# Mutating a nanobody against a Microvirga ABM domain-containing protein

The target was an ABM domain-containing protein from Microvirga.

Target sequence: MYAVIRKFNKMRSVDEVARRAEAGLVPILRQSPGFRGYYVINGGNDVGVSINLFDTQDAAQEAHRRAMAWIKDNLSDFYEGQPEVTTGEVIVSVPAQGAMAA

Starting nanobody, numbered sequentially along the chain: QVQLQESGGGLVQSGGSLRLSCAASRNDVRLRSVGWYRQAPGNQRELVASIPPSIGTYYVDSVKGRFTISRDIAENTVYLQMNSLNPEDTAVYYCKGRVIIDDEDYVYWGKGTQVTVSS

Computed backbone of the complex, before any changes:
Amino acid sequence: MYAVIRKFNKMRSVDEVARRAEAGLVPILRQSPGFRGYYVINGGNDVGVSINLFDTQDAAQEAHRRAMAWIKDNLSDFYEGQPEVTTGEVIVSVPAQGAMAA
Amino acid sequence: QVQLQESGGGLVQSGGSLRLSCAASRNDVRLRSVGWYRQAPGNQRELVASIPPSIGTYYVDSVKGRFTISRDIAENTVYLQMNSLNPEDTAVYYCKGRVIIDDEDYVYWGKGTQVTVSS
Repeated sequence: MYAVIRKFNKMRSVDEVARRAEAGLVPILRQSPGFRGYYVINGGNDVGVSINLFDTQDAAQEAHRRAMAWIKDNLSDFYEGQPEVTTGEVIVSVPAQGAMAA
Repeated sequence: QVQLQESGGGLVQSGGSLRLSCAASRNDVRLRSVGWYRQAPGNQRELVASIPPSIGTYYVDSVKGRFTISRDIAENTVYLQMNSLNPEDTAVYYCKGRVIIDDEDYVYWGKGTQVTVSS
């Protein structure tokens, strides 16, 4: 499993951005090969972070490219600069017990 | 070179209305996302409203219900309808447009149009 983490250090209205990403970006990511999960974190102090999980490095990299195209198209008024991007293989993965945690 | 041109600014009394327009200098350049920003003297430039290409419009709280951003695709023009204006809306209004030229992303700013609301 491979992760792509995008950190935006100057993002206005992170909760609104998250709602827009859920409506418009998530459908794109869910249709992408190897999709495993998507998380958006309100980091406080105008910091927004997203975590994208995919089966393979190639799937994660292609999905990141598509995500950035959508983000530039639709969220460009909500952030400044470029996101800090961290990518890597997930070497520890511990789901909630019984996948029933709510 | 691409330039964005604002128009429609002017002097209006409190409670009045103005309609701002933002258009590209070239007809072969499509505006993708467009944001309207404003800058009052002594303040930083701030977002007012945004119209992205594929999701809904966005407004800052101070203008919700009073301002409407819209796009005329055929005219390649974005509008800001400003109703119920008050003196606190006095500012230079700028449009910011994202365009794609030869598969490259560019962001352009207009030169601004003055909006003055008298009490």

Nothing here was measured; all structures and outcomes are computed predictions.

## Trial 1: G56V

The starting nanobody served as the first template, the best design so far. G56V added a side chain to Gly56 in its CDR2 loop, whose backbone hydrogen-bonded to target Arg20. The binding outlook was likely negative, and the mutation was dropped.

Val56 kept that bond, but binder Tyr58 lost its hydrogen bond to target Ser13. Valine branches at its β-carbon, next to the backbone, which may have strained the loop.

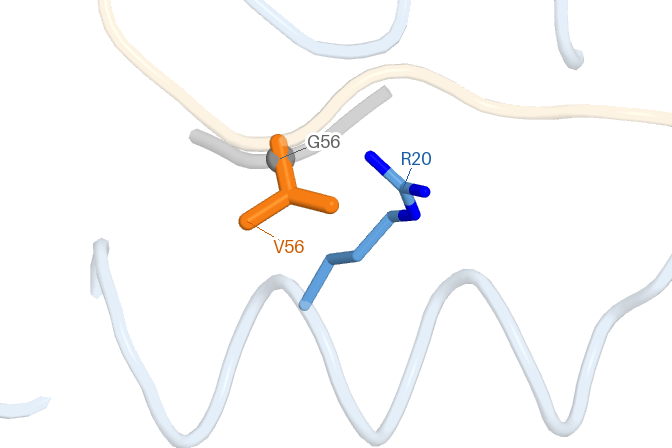
G56V beside target Arg20, with the old side chain gray, the new one orange and target residues blue. Throughout, dashed lines are the polar contacts of just the one model drawn; a bond that most other predictions lack is treated as absent in the text.

## Trial 2: S54N

S54N lengthened CDR2 Ser54, which made backbone and side-chain hydrogen bonds to target Asn74. Modeling suggested that the binder roughly retained its affinity, so the template stayed unchanged.

Asn54 gave up those bonds and hydrogen-bonded to target Asp73 instead. One polar partner apparently made up for the other.

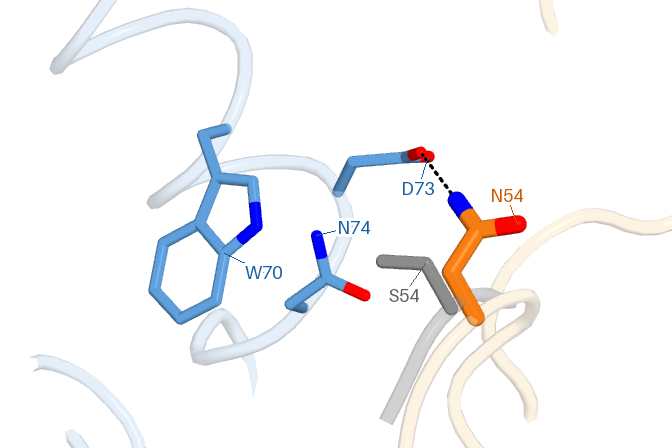
S54N with target Trp70, Asp73 and Asn74.

## Trial 3: R98A

R98A truncated CDR3 Arg98, which lay against target Lys72 and Asp73, hydrogen-bonding to the backbone of the first and forming a salt bridge with the second. Binding dropped, per the model, and Arg98 was kept.

Ala98 had no lasting contact with the target, and binder Ser33 lost its hydrogen bond to target Ser76. Arginine's reach and positive charge probably both mattered beside the acidic Asp73.

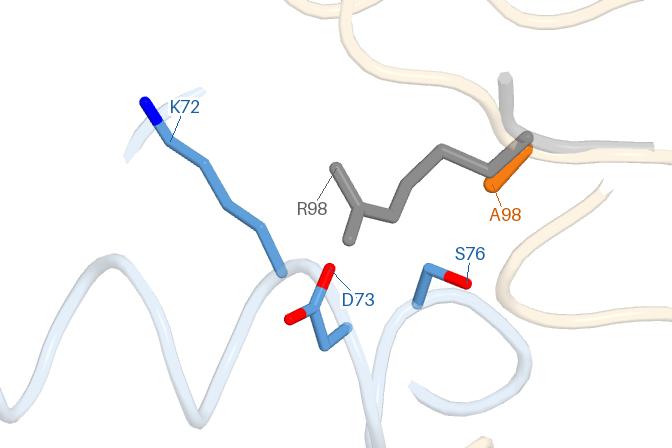
R98A with target Lys72, Asp73 and Ser76.

## Trial 4: S33G and P52I

S33G replaced CDR1 Ser33, which hydrogen-bonded to target Ser76, while P52I replaced CDR2 Pro52, which rested on target Asn74. Against the template, the pair likely lost heavily on binding and was discarded.

The variant could not be placed reliably on the target. Adding a glycine and removing a proline may have loosened both loops, but neither mutation was tested alone.

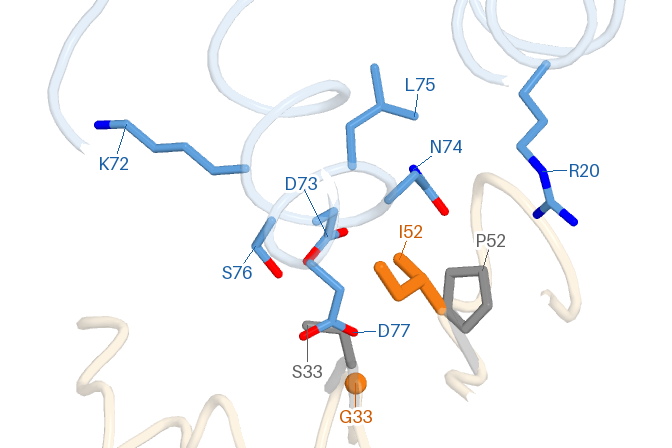
S33G and P52I laid onto the template's pose, near target Asp73, Asn74, Ser76 and Asp77.

## Trial 5: Y58E

Y58E put an acid in place of CDR2 Tyr58, which hydrogen-bonded to target Ser13 and leaned on target Glu16 and Phe78. The predicted binding outlook was strongly negative, and the tyrosine stayed.

No dependable complex emerged to show new contacts. Plausibly, the mutation removed aromatic packing against Phe78 while bringing a negative charge close to Glu16.

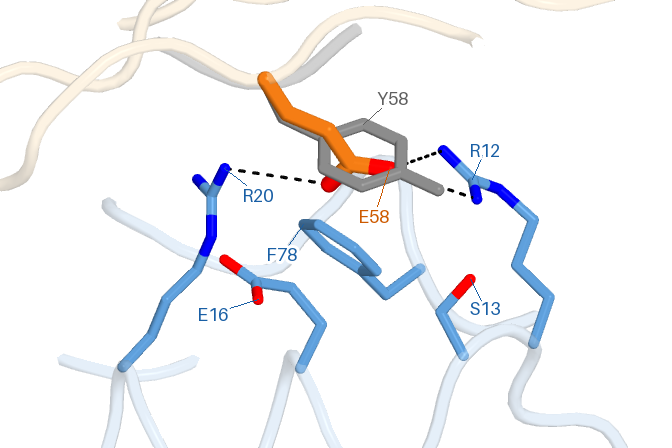
Y58E with target Arg12, Ser13, Glu16, Arg20 and Phe78.

## Trial 6: T57W

T57W enlarged CDR2 Thr57, whose backbone hydrogen-bonded to target Arg20. Modeling suggested that the binder lost much of its affinity, and the mutation was set aside.

The binding geometry was too uncertain for contacts to explain the loss. The bulky indole may have disturbed the stretch of backbone that met Arg20.

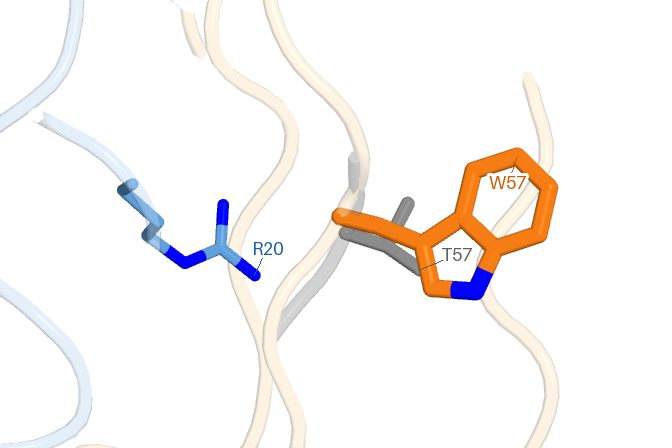
T57W beside target Arg20.

## Trial 7: I55L and G56Y

I55L and G56Y changed adjacent CDR2 residues. Ile55 nestled against target Arg20, Trp70 and Asn74, and the Gly56 backbone bonded to Arg20. Binding held about steady, per the model, and neither mutation was carried forward.

Leu55 kept the same partners. Tyr56 retained the backbone bond, packed against Arg20 and added hydrogen bonds to target Glu16 and the Arg20 backbone. Elsewhere, binder Leu47 shifted from target Arg12 to Phe78, and binder Ser54 lost its bonds to Asn74. The gains and losses may have cancelled.

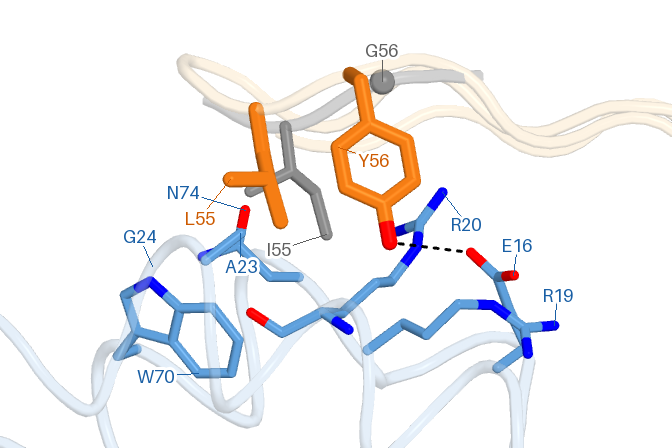
I55L and G56Y with target residues including Glu16, Arg20, Trp70 and Asn74.

## Trial 8: S33V

S33V made CDR1 Ser33, the hydrogen-bond partner of target Ser76, nonpolar. Against the template, it likely lost on binding and was not kept.

Val33 lay against target Asp73 without bonding to Ser76, and binder Ser54 lost its backbone hydrogen bond to target Asn74. The branched side chain may have nudged the neighboring CDR2 out of position.

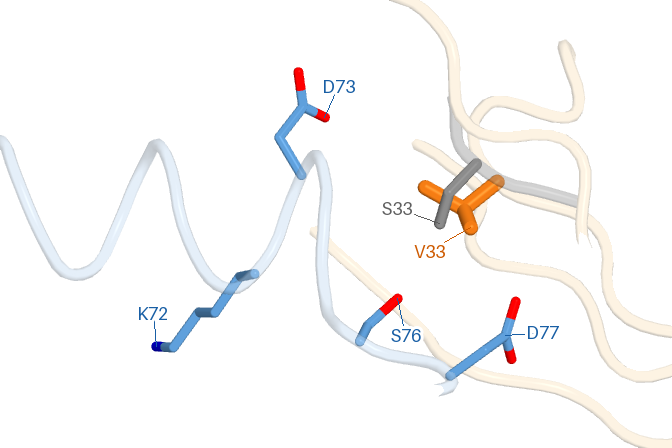
S33V with target Lys72, Asp73, Ser76 and Asp77.

## Trial 9: S33N

S33N exchanged the hydroxyl of binder Ser33, bonded to target Ser76, for an amide. The binding outlook was likely neutral, leaving the template as it was.

Asn33 hydrogen-bonded to both Ser76 and Asp77 of the target. The added bond may only have repaid the cost of removing water from a larger polar group.

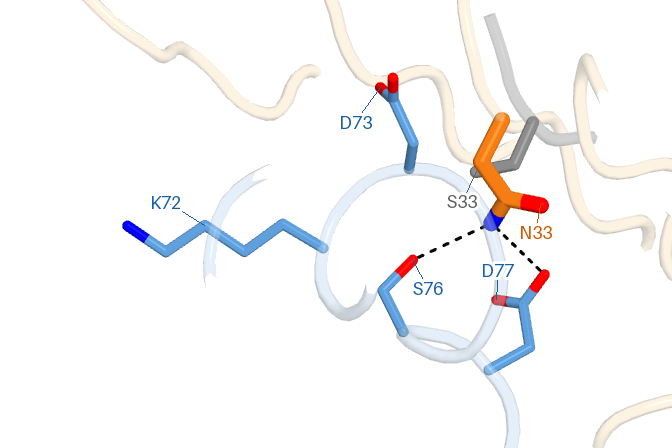
S33N with target Lys72, Asp73, Ser76 and Asp77.

## Trial 10: S33P and S54D

S33P and S54D replaced CDR1 Ser33 and CDR2 Ser54, which hydrogen-bonded to target Ser76 and Asn74, respectively. Modeling suggested that the binder gained affinity, and this variant became the template.

Pro33 traded the Ser76 bond for packing against target Asp73. Asp54 kept the bonds to Asn74, added one to target Trp70 and fitted against both residues. Proline may have stiffened CDR1, and a carboxylate suits the NH donors of tryptophan and asparagine, but the gain could not be assigned to either mutation alone.

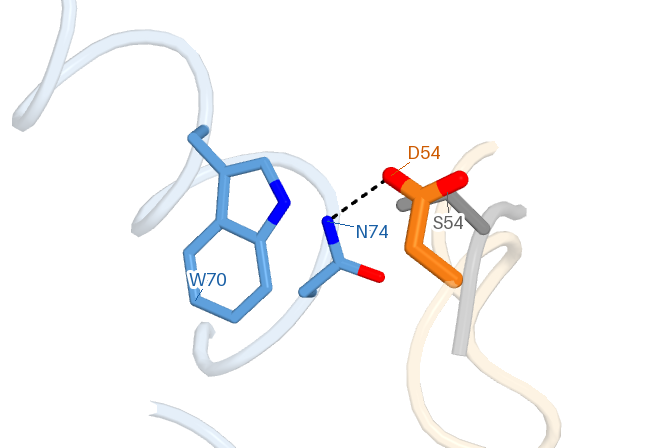
S54D with target Trp70 and Asn74.

## Trial 11: S50E and R98Y

S50E altered CDR2 Ser50, which touched and hydrogen-bonded to target Asp77. R98Y altered CDR3 Arg98, which lay along target Lys72 and formed a salt bridge with target Asp73. Binding fell steeply, per the model, and both were dropped.

No trustworthy arrangement of the complex was found. Glu50 may have crowded and repelled Asp77, and tyrosine could not supply the salt bridge; their separate effects remained unknown.

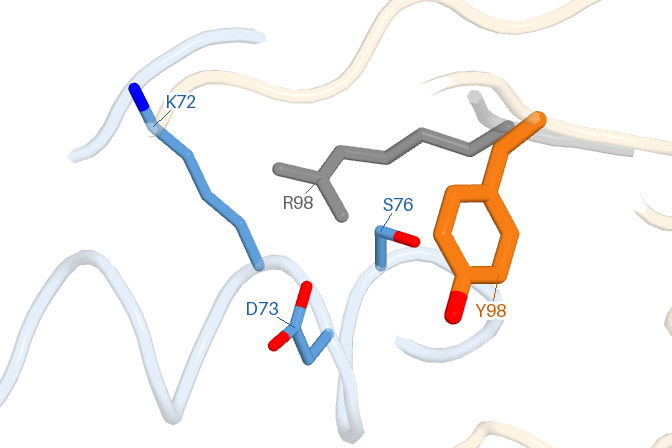
R98Y laid onto the template's pose, with target Lys72, Asp73 and Ser76.

## Trial 12: G56T

G56T replaced CDR2 Gly56, which only grazed target Arg20 in this template. The variant likely lost to the template on binding, so glycine remained.

Thr56 made a backbone hydrogen bond to Arg20, which did not explain the decline. Threonine is β-branched like valine, whereas the tyrosine tolerated alongside I55L is not, suggesting that branching mattered more than size.

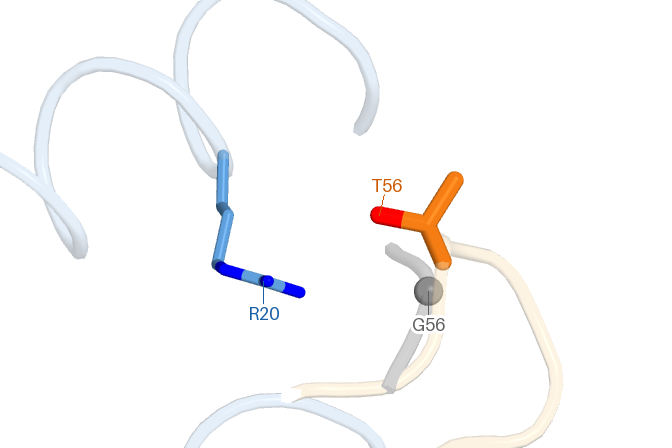
G56T beside target Arg20.

## Trial 13: S50F

S50F placed an aromatic ring at CDR2 Ser50, which sat against target Asp77 and hydrogen-bonded to it. The computed binding outlook was sharply negative, and the mutation was rejected.

Phe50 contacted target Asn74, Asp77 and Phe78 but made no hydrogen bond. Covering a carboxylate with a nonpolar ring while removing its hydroxyl partner probably cost more than the wider packing returned.

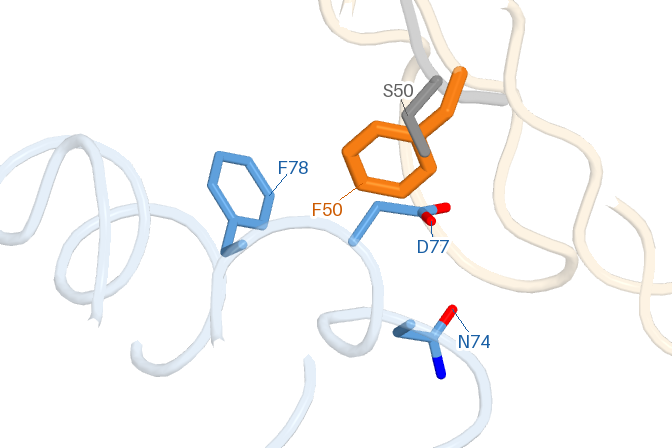
S50F with target Asn74, Asp77 and Phe78.

## Trial 14: S50K

S50K introduced a positive charge at binder Ser50, the hydroxyl partner of target Asp77. Modeling suggested a large loss of affinity, and serine was again retained.

The variant had no reliably predicted binding mode. With acidic, aromatic and basic replacements all faring poorly (the first alongside R98Y), limited space seemed the simplest explanation.

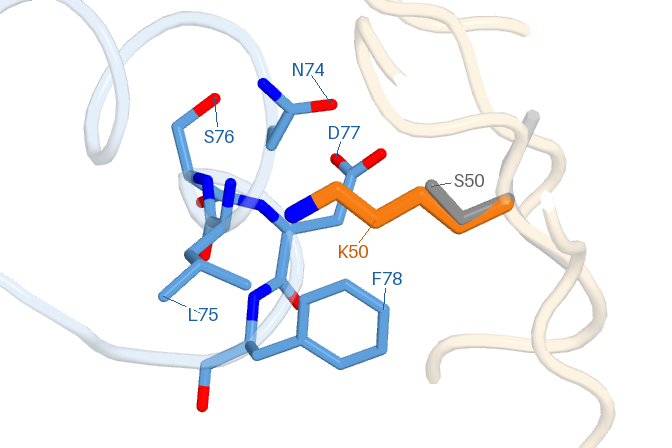
S50K laid onto the template's pose, with target Asn74 through Phe78.

## Trial 15: V107Y

V107Y enlarged CDR3 Val107, which had no persistent contact with the target. Binding rose, per the model, and the mutation joined S33P and S54D in the template.

Tyr107 only brushed target Ser76, while binder Lys96 lost its salt bridge to target Asp77. These contacts did not account for the gain; an effect on the shape of CDR3 was one possibility.

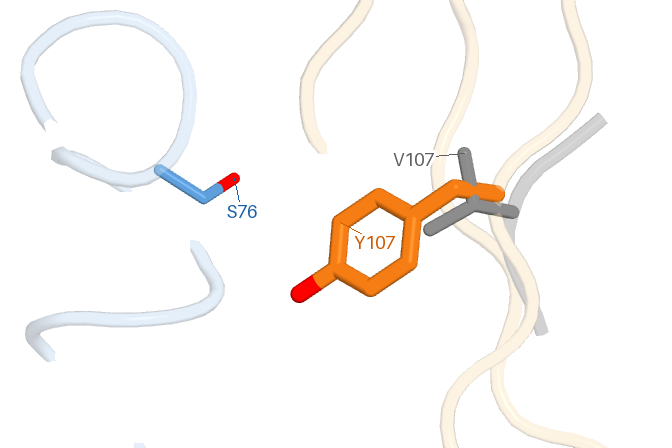
V107Y beside target Ser76.

## Trial 16: D54L

D54L removed the charge of CDR2 Asp54, which sat near the likewise negative target Asp73 and held target Asn74 through packing and backbone and side-chain hydrogen bonds. Against the template, it likely lost on binding by a wide margin and was discarded.

Leu54 scarcely reached Asn74. Binder Pro53 also lost its packing against Asn74, as did binder Tyr58 against target Arg20. Hydrogen bonding, available to serine, asparagine and aspartate alike, probably helped seat CDR2 and outweighed any relief of repulsion.

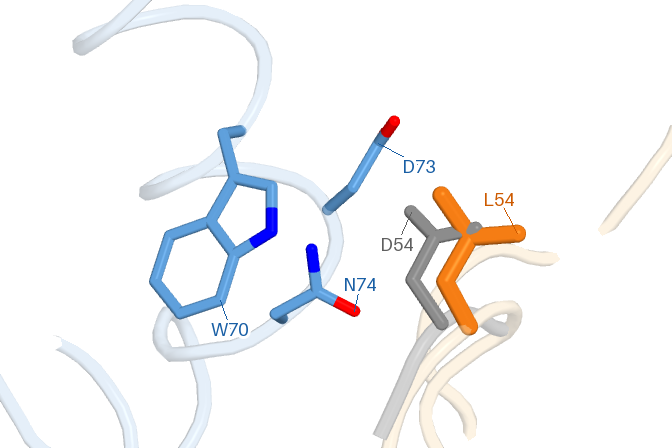
D54L with target Trp70, Asp73 and Asn74.

## Trial 17: Y107H

Y107H put a smaller, more polar ring at CDR3 Tyr107, which lightly touched target Ser76. The binding outlook was likely negative, and tyrosine stayed.

His107 made a similarly faint contact, and binder Asp54 no longer sat close to target Asp73. Neither observation explained the loss.

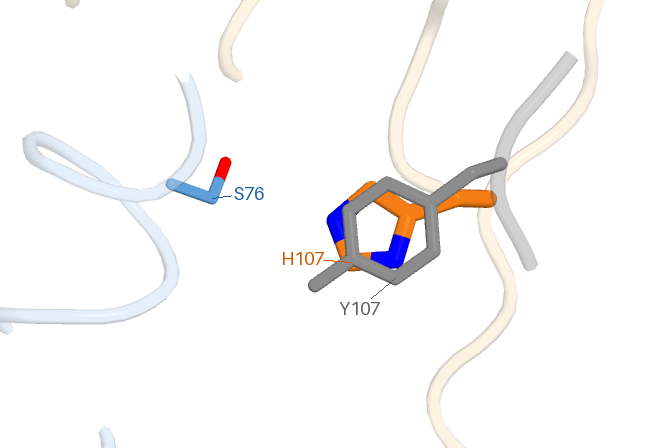
Y107H beside target Ser76.

## The final design

The best design came from trial 15 and carried S33P, S54D and V107Y. It was predicted to bind far better than the starting nanobody, with moderate confidence in the modeled interface.

Final sequence: QVQLQESGGGLVQSGGSLRLSCAASRNDVRLRPVGWYRQAPGNQRELVASIPPDIGTYYVDSVKGRFTISRDIAENTVYLQMNSLNPEDTAVYYCKGRVIIDDEDYYYWGKGTQVTVSS

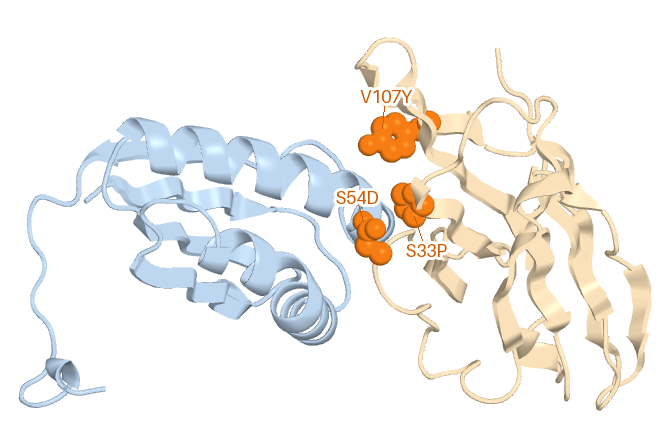
The whole final complex, with the target pale blue, the binder pale orange and the side chains that differ from the start as orange spheres.

## What the target wants from a binder

The predictions favored polar partners for the target's helical stretch around Asp73, Asn74 and Asp77. On the binder, that meant a long, positive arginine at 98 for Asp73, a small serine at 50 for Asp77, and a hydrogen-bonding residue at 54 near Asn74, best as aspartate paired with Pro33. Tyrosine was preferred at 107, for unclear reasons.

On the adjoining target surface, the favored design set binder Ile55 against Arg20, Trp70 and Asn74, and the aromatic binder Tyr58 against Glu16, Arg20 and Phe78. The backbone of binder Gly56 and Thr57 held Arg20.

Other final contacts were never tested by mutation. Binder Arg32 and Asp105 formed salt bridges with target Asp73 and Lys72, respectively, and framework Tyr37 and Leu47 met target Asp77.

The predictions disfavored large side chains at binder position 50, leucine at 54, β-branching at 56, tryptophan at 57, glutamate at 58, valine at 33, removal of Arg98, and S33G combined with P52I. Extra contacts alone did not reliably improve predicted binding, particularly when existing hydrogen bonds were lost in exchange.